# Changing a minibinder against a Novosphingobium DUF4286 family protein

The target is a DUF4286 family protein from Novosphingobium sp., possibly just one domain of it.

Target sequence: MAKYVMVVPTAPTRGQDDDYNAWYDNVHVGEVCSIPGINSCRRFEAAPDSSPNDPPSPYLAIYEIETDDVDSVVAELSRQAGAGEMNMSPALDLEQARMWVYRQR

Starting minibinder: SEFKEFLETLLDPQAYIRALYKMGQVVSAKKRAVEAQNLGEEEKRRKIEEIRRKHEELYDFIMRKLEEVKRRKAQ

Predicted starting complex, target first:
Amino acid sequence: MAKYVMVVPTAPTRGQDDDYNAWYDNVHVGEVCSIPGINSCRRFEAAPDSSPNDPPSPYLAIYEIETDDVDSVVAELSRQAGAGEMNMSPALDLEQARMWVYRQR
Amino acid sequence: SEFKEFLETLLDPQAYIRALYKMGQVVSAKKRAVEAQNLGEEEKRRKIEEIRRKHEELYDFIMRKLEEVKRRKAQ
């Protein structure tokens, strides 16, 4: 098995930070981590005063993944999101959401 | 056509992921609207199941059409 991180900068819909954080913490992390291979998530707030470059988003989620087939893990996440199997809050601003996958050396 | 152009935008990975999550937001909003209605629990379950079924059909249709676009571009 290989180890990866999925790096997900996101932002709340303007003025909906509390709803966004409550949904992310109490609903979304659990649904994403129920996907086989996605083991845990840590969430972070941007620290712009400590960042030489502007952070891409006010919040960041990092998921730890361990799998023999990372493409299947990403495909299952994409399927659940698109097929309506996840509870997707309107407090998530999709225009600012991005996703990268990195493999541990 | 507008639909063909939409499918071609989904070849870009960023646009693809955004579209999938947007579909998830739309169906979640429809389900919340049903839960907010003054209806019995059984009728709410029936309406939510219909929303799920219709969304699954749309998702499957889009995925099939997107695969057709990918195949044509790979030739």

Every structure and every verdict on binding here comes from computation, not from measurement.

## Helix 2 and the target's Leu94 and Glu95

The first trial, R18K, lowers predicted affinity. The binder's Arg18, on helix 2, rests against the target's Leu94 and Glu95, whereas lysine only grazes them. The charge is unchanged, so the broad, flat end of arginine may be what suits this surface. On helix 3, the binder's His55 also loses its hold on the target's Gly82 and Ala83.

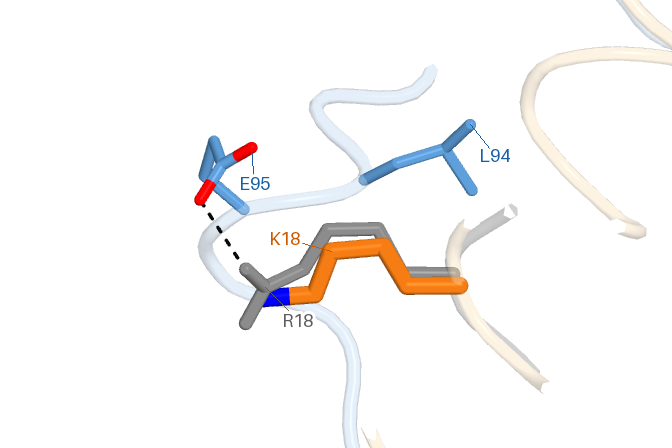
R18K beside the target's Leu94 and Glu95, with the old side chain gray, the new one orange and target residues blue. In every panel, a dashed line is a polar contact in that particular model; a bond that most other predictions lack is treated as absent in the text.

With R18K+Y59L, predicted affinity is about level with the starting design, which stays the best design so far. Tyr59, on binder helix 3, lies across the target's Arg79, Gly82 and Ala83, and leucine keeps only Gly82 and Ala83. The binder's Met63 now reaches Arg79, and its Lys22 forms a salt bridge with the target's Glu95. Since R18K alone costs something, Y59L seems to compensate, perhaps through these new contacts.

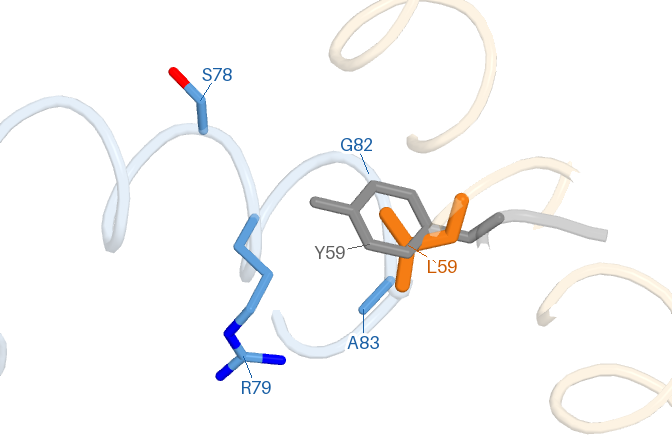
Y59L with the target's Ser78, Arg79, Gly82 and Ala83.

## Along the binding face of helix 2

L20A+V27L gives much lower predicted affinity. The binder's Leu20 sits against the target's Ser78 and Gly82, and alanine is too short to do more than brush that helix. Leu27, further along binder helix 2, meets the target's Gly84 more fully than valine does. Lost packing at position 20 is a plausible cause, but the two changes are not tested separately.

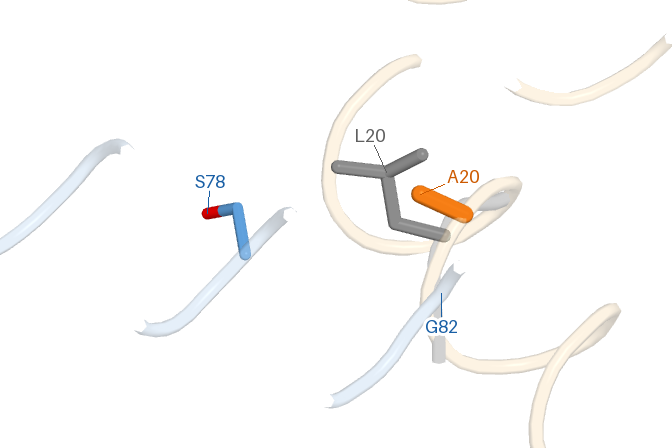
L20A with the target's Ser78 and Gly82.

Next is Q14R, and predicted affinity is lower. Gln14, early in binder helix 2, skims the target's Ala97, Arg98 and Met99, while arginine finds no lasting partner. A positive charge may be unwelcome so near Arg98. The hydrogen bond from the binder's Arg32 to the target's Asn87 also disappears.

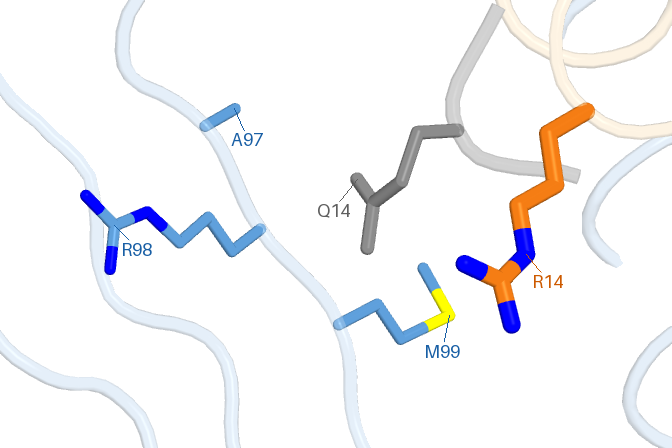
Q14R near the target's Ala97, Arg98 and Met99.

For R18F+Q25L, predicted affinity is far lower, and the binder can no longer be placed reliably on the target. The binder's Gln25 normally lies against the target's Met88 and Leu94 while hydrogen bonding to the backbone of Ser89 and Leu92. Leucine has no amide to make those bonds, and phenylalanine removes the binder's positive charge near the target's Glu95. Either change could be responsible.

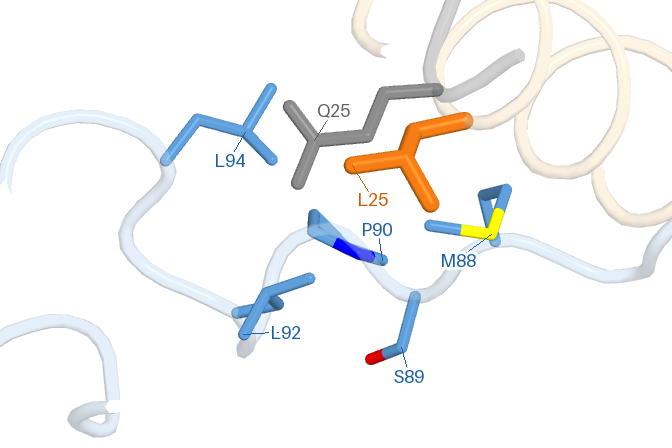
Q25L, with the variant laid onto the earlier design's pose, among the target's Met88, Ser89, Pro90, Leu92 and Leu94.

## Around the target's Gly82

H55Y brings predicted affinity down. The binder's His55 hydrogen bonds to the backbone of the target's Gly82 and touches Ala83, but tyrosine keeps no consistent contact. The binder's Leu20 also comes away from Ser78 and Gly82, and its Tyr59 from Ala83. The larger ring may fit poorly here and disturb how both helices sit.

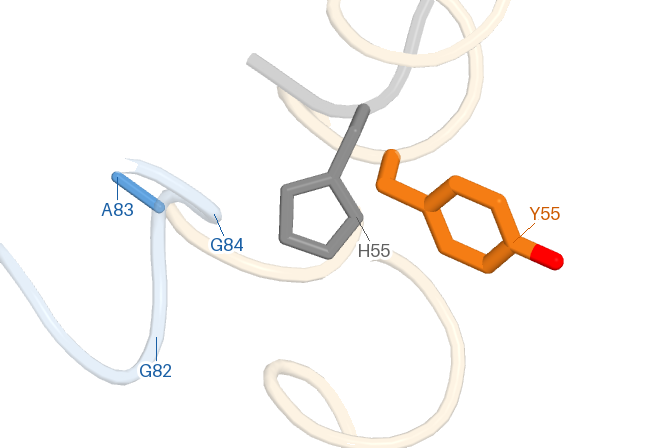
H55Y by the target's Gly82, Ala83 and Gly84.

L20V+H55S raises predicted affinity and becomes the best design so far. The binder's Val20 keeps contact with the target's Ser78 and trades Gly82 for Ala81, a small nonpolar partner suited to valine. Ser55 gives up the histidine's hydrogen bond and only lightly touches the target, and the bond from binder Arg32 to target Asn87 goes too, so neither bond is essential. Smaller side chains may let the helices settle better, though the credit belongs to the pair.

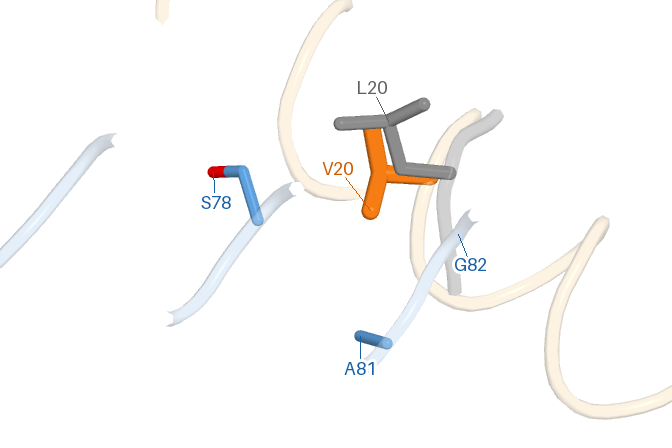
L20V with the target's Ser78, Ala81 and Gly82.

On that new background, M23K leaves predicted affinity much lower, with no dependable binding arrangement. Met23, on binder helix 2, makes only glancing contact with the target's Gly82, so lost contacts hardly explain the drop. One possibility is that lysine brings a charge into a sheltered spot where nothing can balance it.

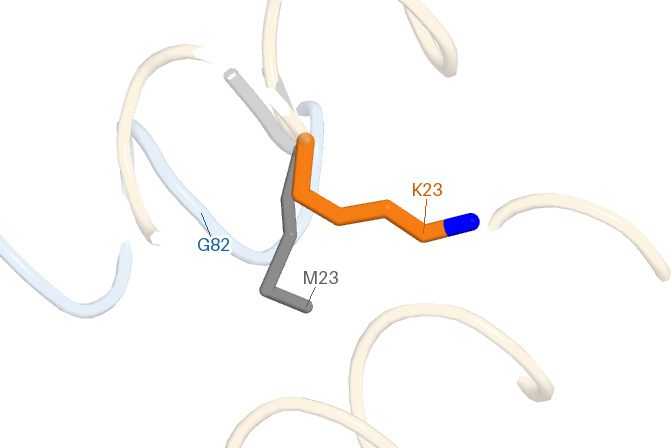
M23K next to the target's Gly82.

## The target's Met88 patch and Ser78 helix

The trial of Y21Q+Q25S also yields far lower predicted affinity, and the modelled complex is uncertain. The binder's Tyr21 covers a nonpolar patch made of the target's Ala81, Met88 and Leu94, and its Gln25 shares Met88 and Leu94. Glutamine cannot offer the flat face of a ring, and serine is probably too short for the backbone bonds of Gln25. The pair likely hollows out the middle of the interface, though each one's share is unknown.

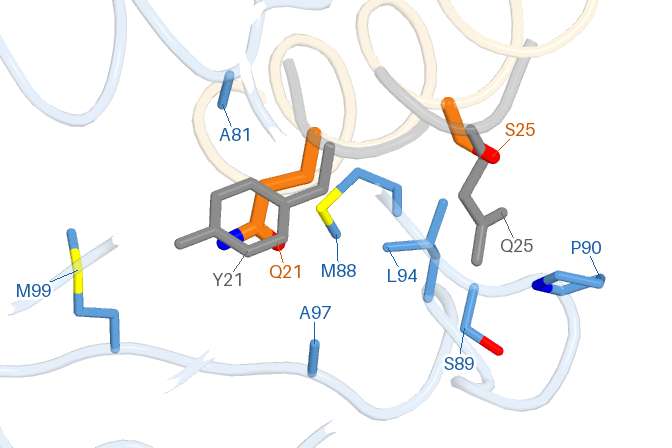
Y21Q+Q25S facing target residues that include Ala81, Met88, Ser89 and Leu94.

With E56Q+Y59D, predicted affinity drops steeply and no trustworthy complex emerges. Glu56, on binder helix 3, is close to the target's Glu85, so neutralizing it should in principle ease repulsion. The binder's Tyr59, however, spans the target's Ser78, Arg79, Gly82 and Ala83. Replacing that cover with a short, charged aspartate is the likelier problem, even with Arg79 nearby, but the trial cannot separate the two.

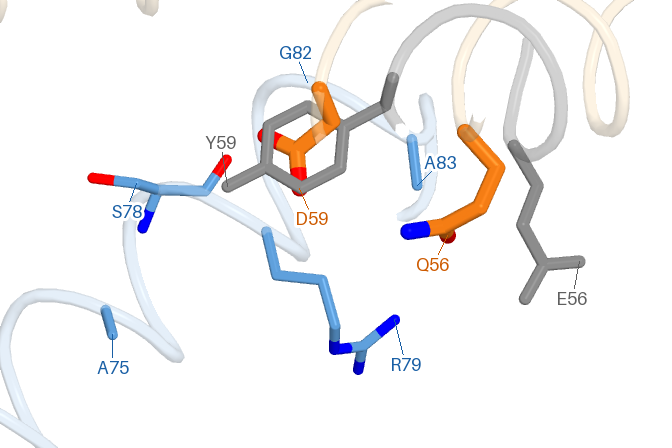
E56Q+Y59D opposite the target's Ala75, Ser78, Arg79, Gly82 and Ala83.

## Binder positions 16 to 23 and the helix 3 side

I17M+E35L has higher predicted affinity, and both changes carry forward into the best design so far. Ile17, on binder helix 2, just brushes the target's Ser78, whereas the longer, flexible methionine reaches Arg98 and Met99. It can lie along the hydrocarbon part of the arginine and meet another nonpolar side chain. Binder position 35 has no persistent target contact as either residue. Met17 is therefore the more obvious explanation, although an indirect effect of Leu35 remains possible.

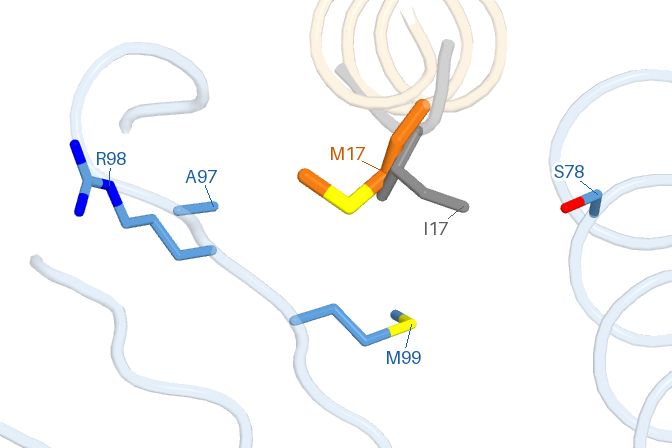
I17M with the target's Ser78, Ala97, Arg98 and Met99.

After R18A+S55T, predicted affinity is lower. In the best design so far, the binder's Arg18 hydrogen bonds to the backbone of the target's Leu94 and forms a salt bridge with Glu95, and alanine loses both. The binder's Thr55 makes fuller contact with the target's Ala83 than serine does. Together with R18K, this points toward the loss of arginine as the cost, without clearing threonine.

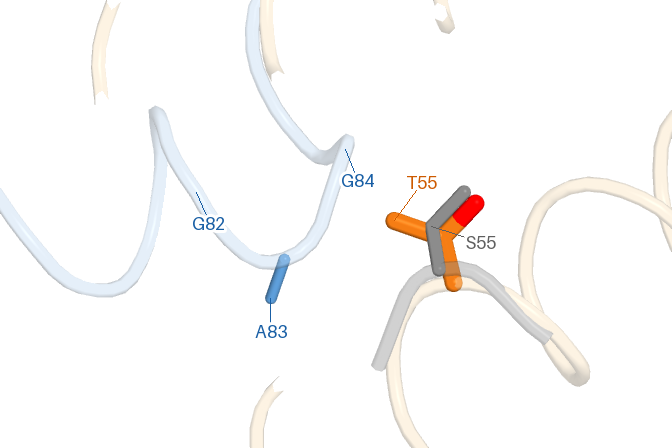
S55T beside the target's Gly82, Ala83 and Gly84.

M23L sends predicted affinity far lower. Methionine and leucine both rest against the target's Gly82 in this design, so the local contacts offer no explanation. Elsewhere, the binder's Met17 leaves the target's Met99 and its Arg18 loses the salt bridge to Glu95, while its Tyr59 picks up Ser78. That suggests a small shift of the binder, but does not establish why the drop is so large.

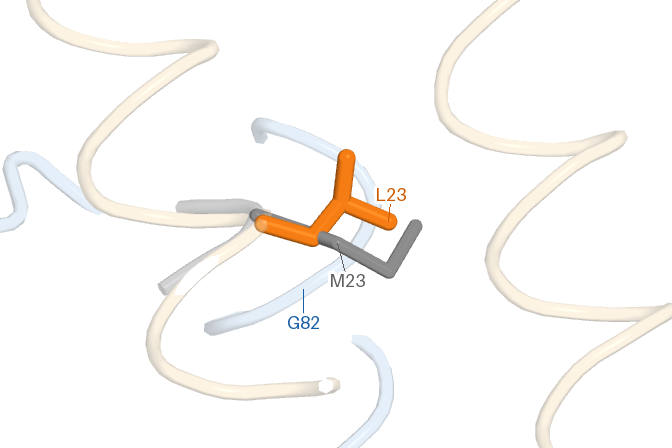
M23L against the target's Gly82.

Y16Q makes predicted affinity higher and joins the best design so far. Tyr16, on binder helix 2, has only marginal contact with the target's Ser78, and glutamine has no regular contact at all. The difference shows up at the binder's Tyr59, which now lies against Ser78 and hydrogen bonds both to it and to the backbone of Arg79. Removing one ring may give the other room to settle. The salt bridge from binder Arg18 to target Glu95 is lost despite the improvement, so it appears dispensable.

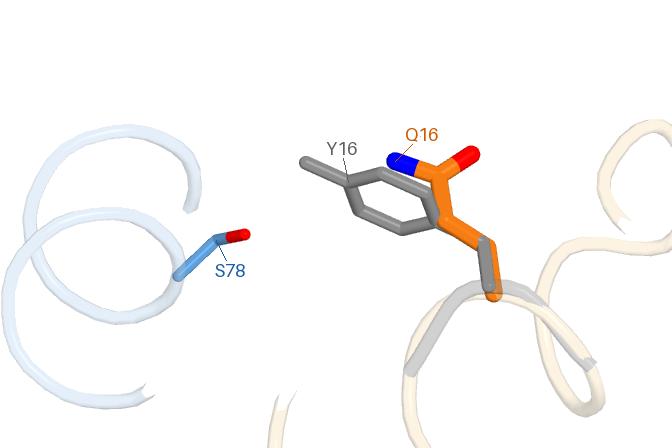
Y16Q near the target's Ser78.

## The margins of the interface

E56L leaves predicted affinity about the same and is not kept. Glutamate and leucine at this binder position both touch the target's Ala83. Leucine removes the negative charge near the target's Glu85, yet nothing is gained, which suggests that the repulsion is weak, perhaps because water screens it.

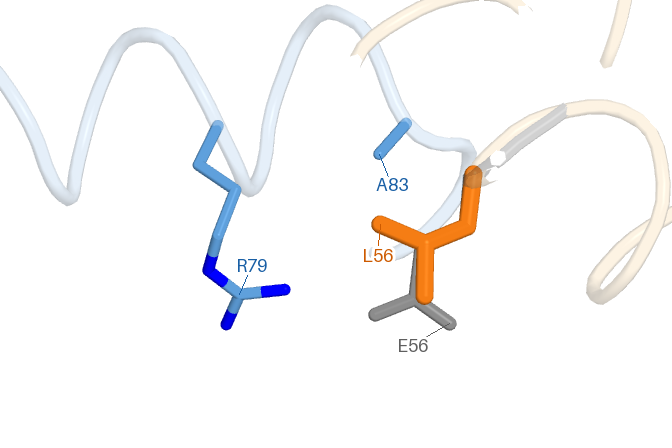
E56L with the target's Arg79 and Ala83.

M23L is tried again, now with Gln16 in the binder, and predicted affinity is essentially unchanged, so Met23 stays. Both side chains merely skim the target's Gly82 here. The only sequence difference from the earlier M23L trial is Y16Q, so tolerance for leucine seems to depend on the rest of the binder. A change judged on one background may behave differently on another.

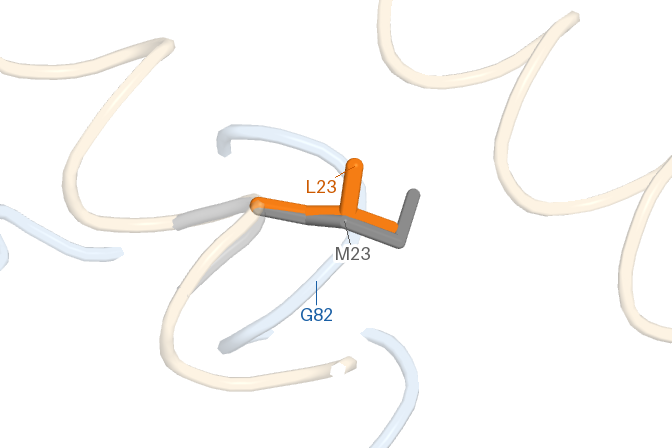
M23L in the Gln16 design, by the target's Gly82.

For K22L, predicted affinity holds steady, and the change is not adopted. Leucine on binder helix 2 contacts the target's Leu94 just as Lys22 does, and the binder's Arg18 regains some contact with Glu95. The hydrocarbon stem of lysine probably already supplies the nonpolar surface that Leu94 can use.

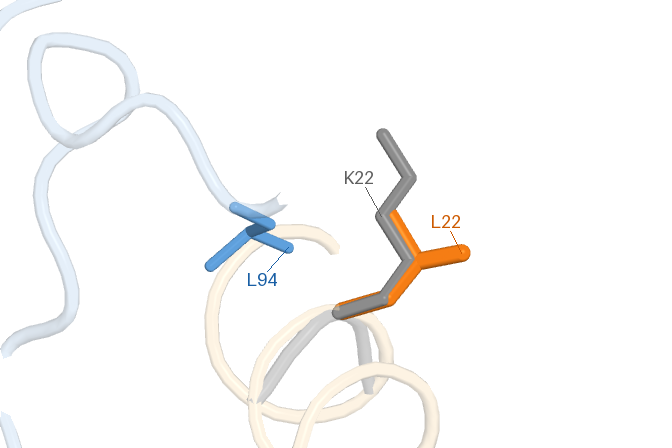
K22L against the target's Leu94.

Q37S+L58K makes no real difference to predicted affinity and is left out. Binder position 37 is in a loop and position 58 is on helix 3, and neither engages the target consistently before or after. The binder's Arg18 again touches the target's Glu95, with no evident benefit.

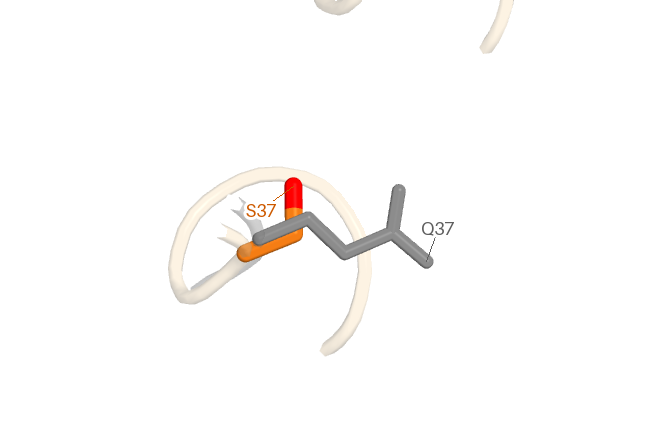
Q37S, with no target residue close enough to be drawn.

## The target's loop from Met86 to Leu92

With Q25Y+S28D, predicted affinity is much lower. The binder's Tyr25 still contacts the target's Met88 and Leu94 and bonds to the backbone of Ser89, but loses the bond to Leu92. The binder's Ser28 hydrogen bonds to the backbone of the target's Met86 and Met88, while aspartate keeps only the Met88 bond. A hydroxyl can both donate and accept hydrogen bonds, whereas a charged carboxylate only accepts, which may suit this loop poorly. Binder Arg18 also loses its bond to target Leu94, and binder Tyr59 its bond to Ser78, so the pair seems to unsettle the wider interface.

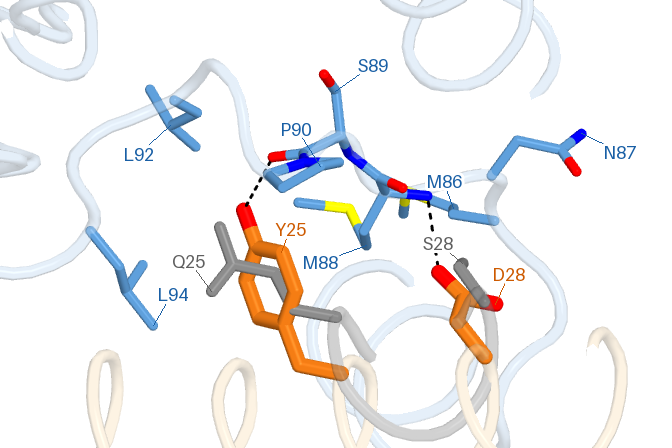
Q25Y+S28D along the target's Met86 to Pro90, with Leu92 and Leu94.

## What the predictions favor

The best design overall comes from the Y16Q trial and carries Y16Q+I17M+L20V+E35L+H55S. Its predicted affinity is much higher than that of the starting design, and its interface is modelled with confidence.

Final minibinder: SEFKEFLETLLDPQAQMRAVYKMGQVVSAKKRAVLAQNLGEEEKRRKIEEIRRKSEELYDFIMRKLEEVKRRKAQ

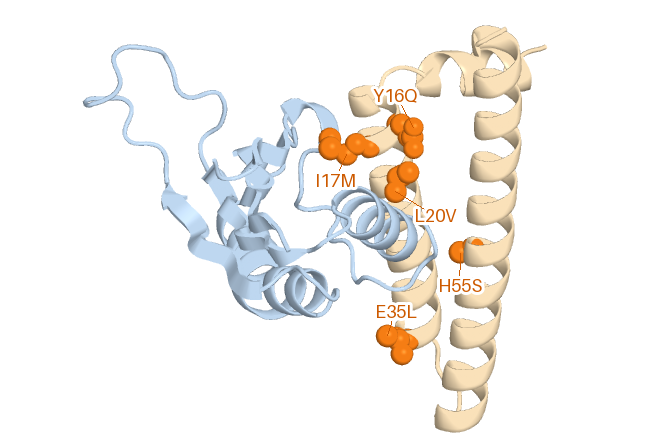
The whole final complex, with the target pale blue, the binder pale orange and the side chains that differ from the start as orange spheres.

The predictions favor a binder whose helix 2 combines nonpolar packing with hydrogen bonds to the target's backbone. At the center, the ring of binder Tyr21 covers the target's Ala81, Met88 and Leu94. Beside it, the binder's Gln25 and Ser28 supply an amide and a small hydroxyl for the loop from Met86 to Leu92. Every trial that replaces Gln25 fares much worse, although each includes a second change. Further along, the binder's Lys31 bonds to the backbone of target Gly84 and its Arg32 rests on Pro90, but neither is varied.

Earlier in helix 2, the predictions favor a long, flexible nonpolar residue such as Met17 for the target's Ala97 to Met99, arginine at 18 near Leu94, and a compact nonpolar residue such as Val20 for Ser78 and Ala81. On helix 3, they favor a small residue at 55 and a sizeable uncharged one at 59. Leucine is tolerated there alongside R18K, while tyrosine adds hydrogen bonds to the target's Ser78 and Arg79 once binder position 16 is glutamine.

The binder changes to avoid, on these predictions, are arginine at 14, lysine at 23 and tyrosine at 55. Paired trials also argue against alanine at 20 and aspartate at 28 or 59, and leucine at 23 is risky on some backgrounds. The substitutions tried at 22, 37, 56 and 58 bring no predicted gain.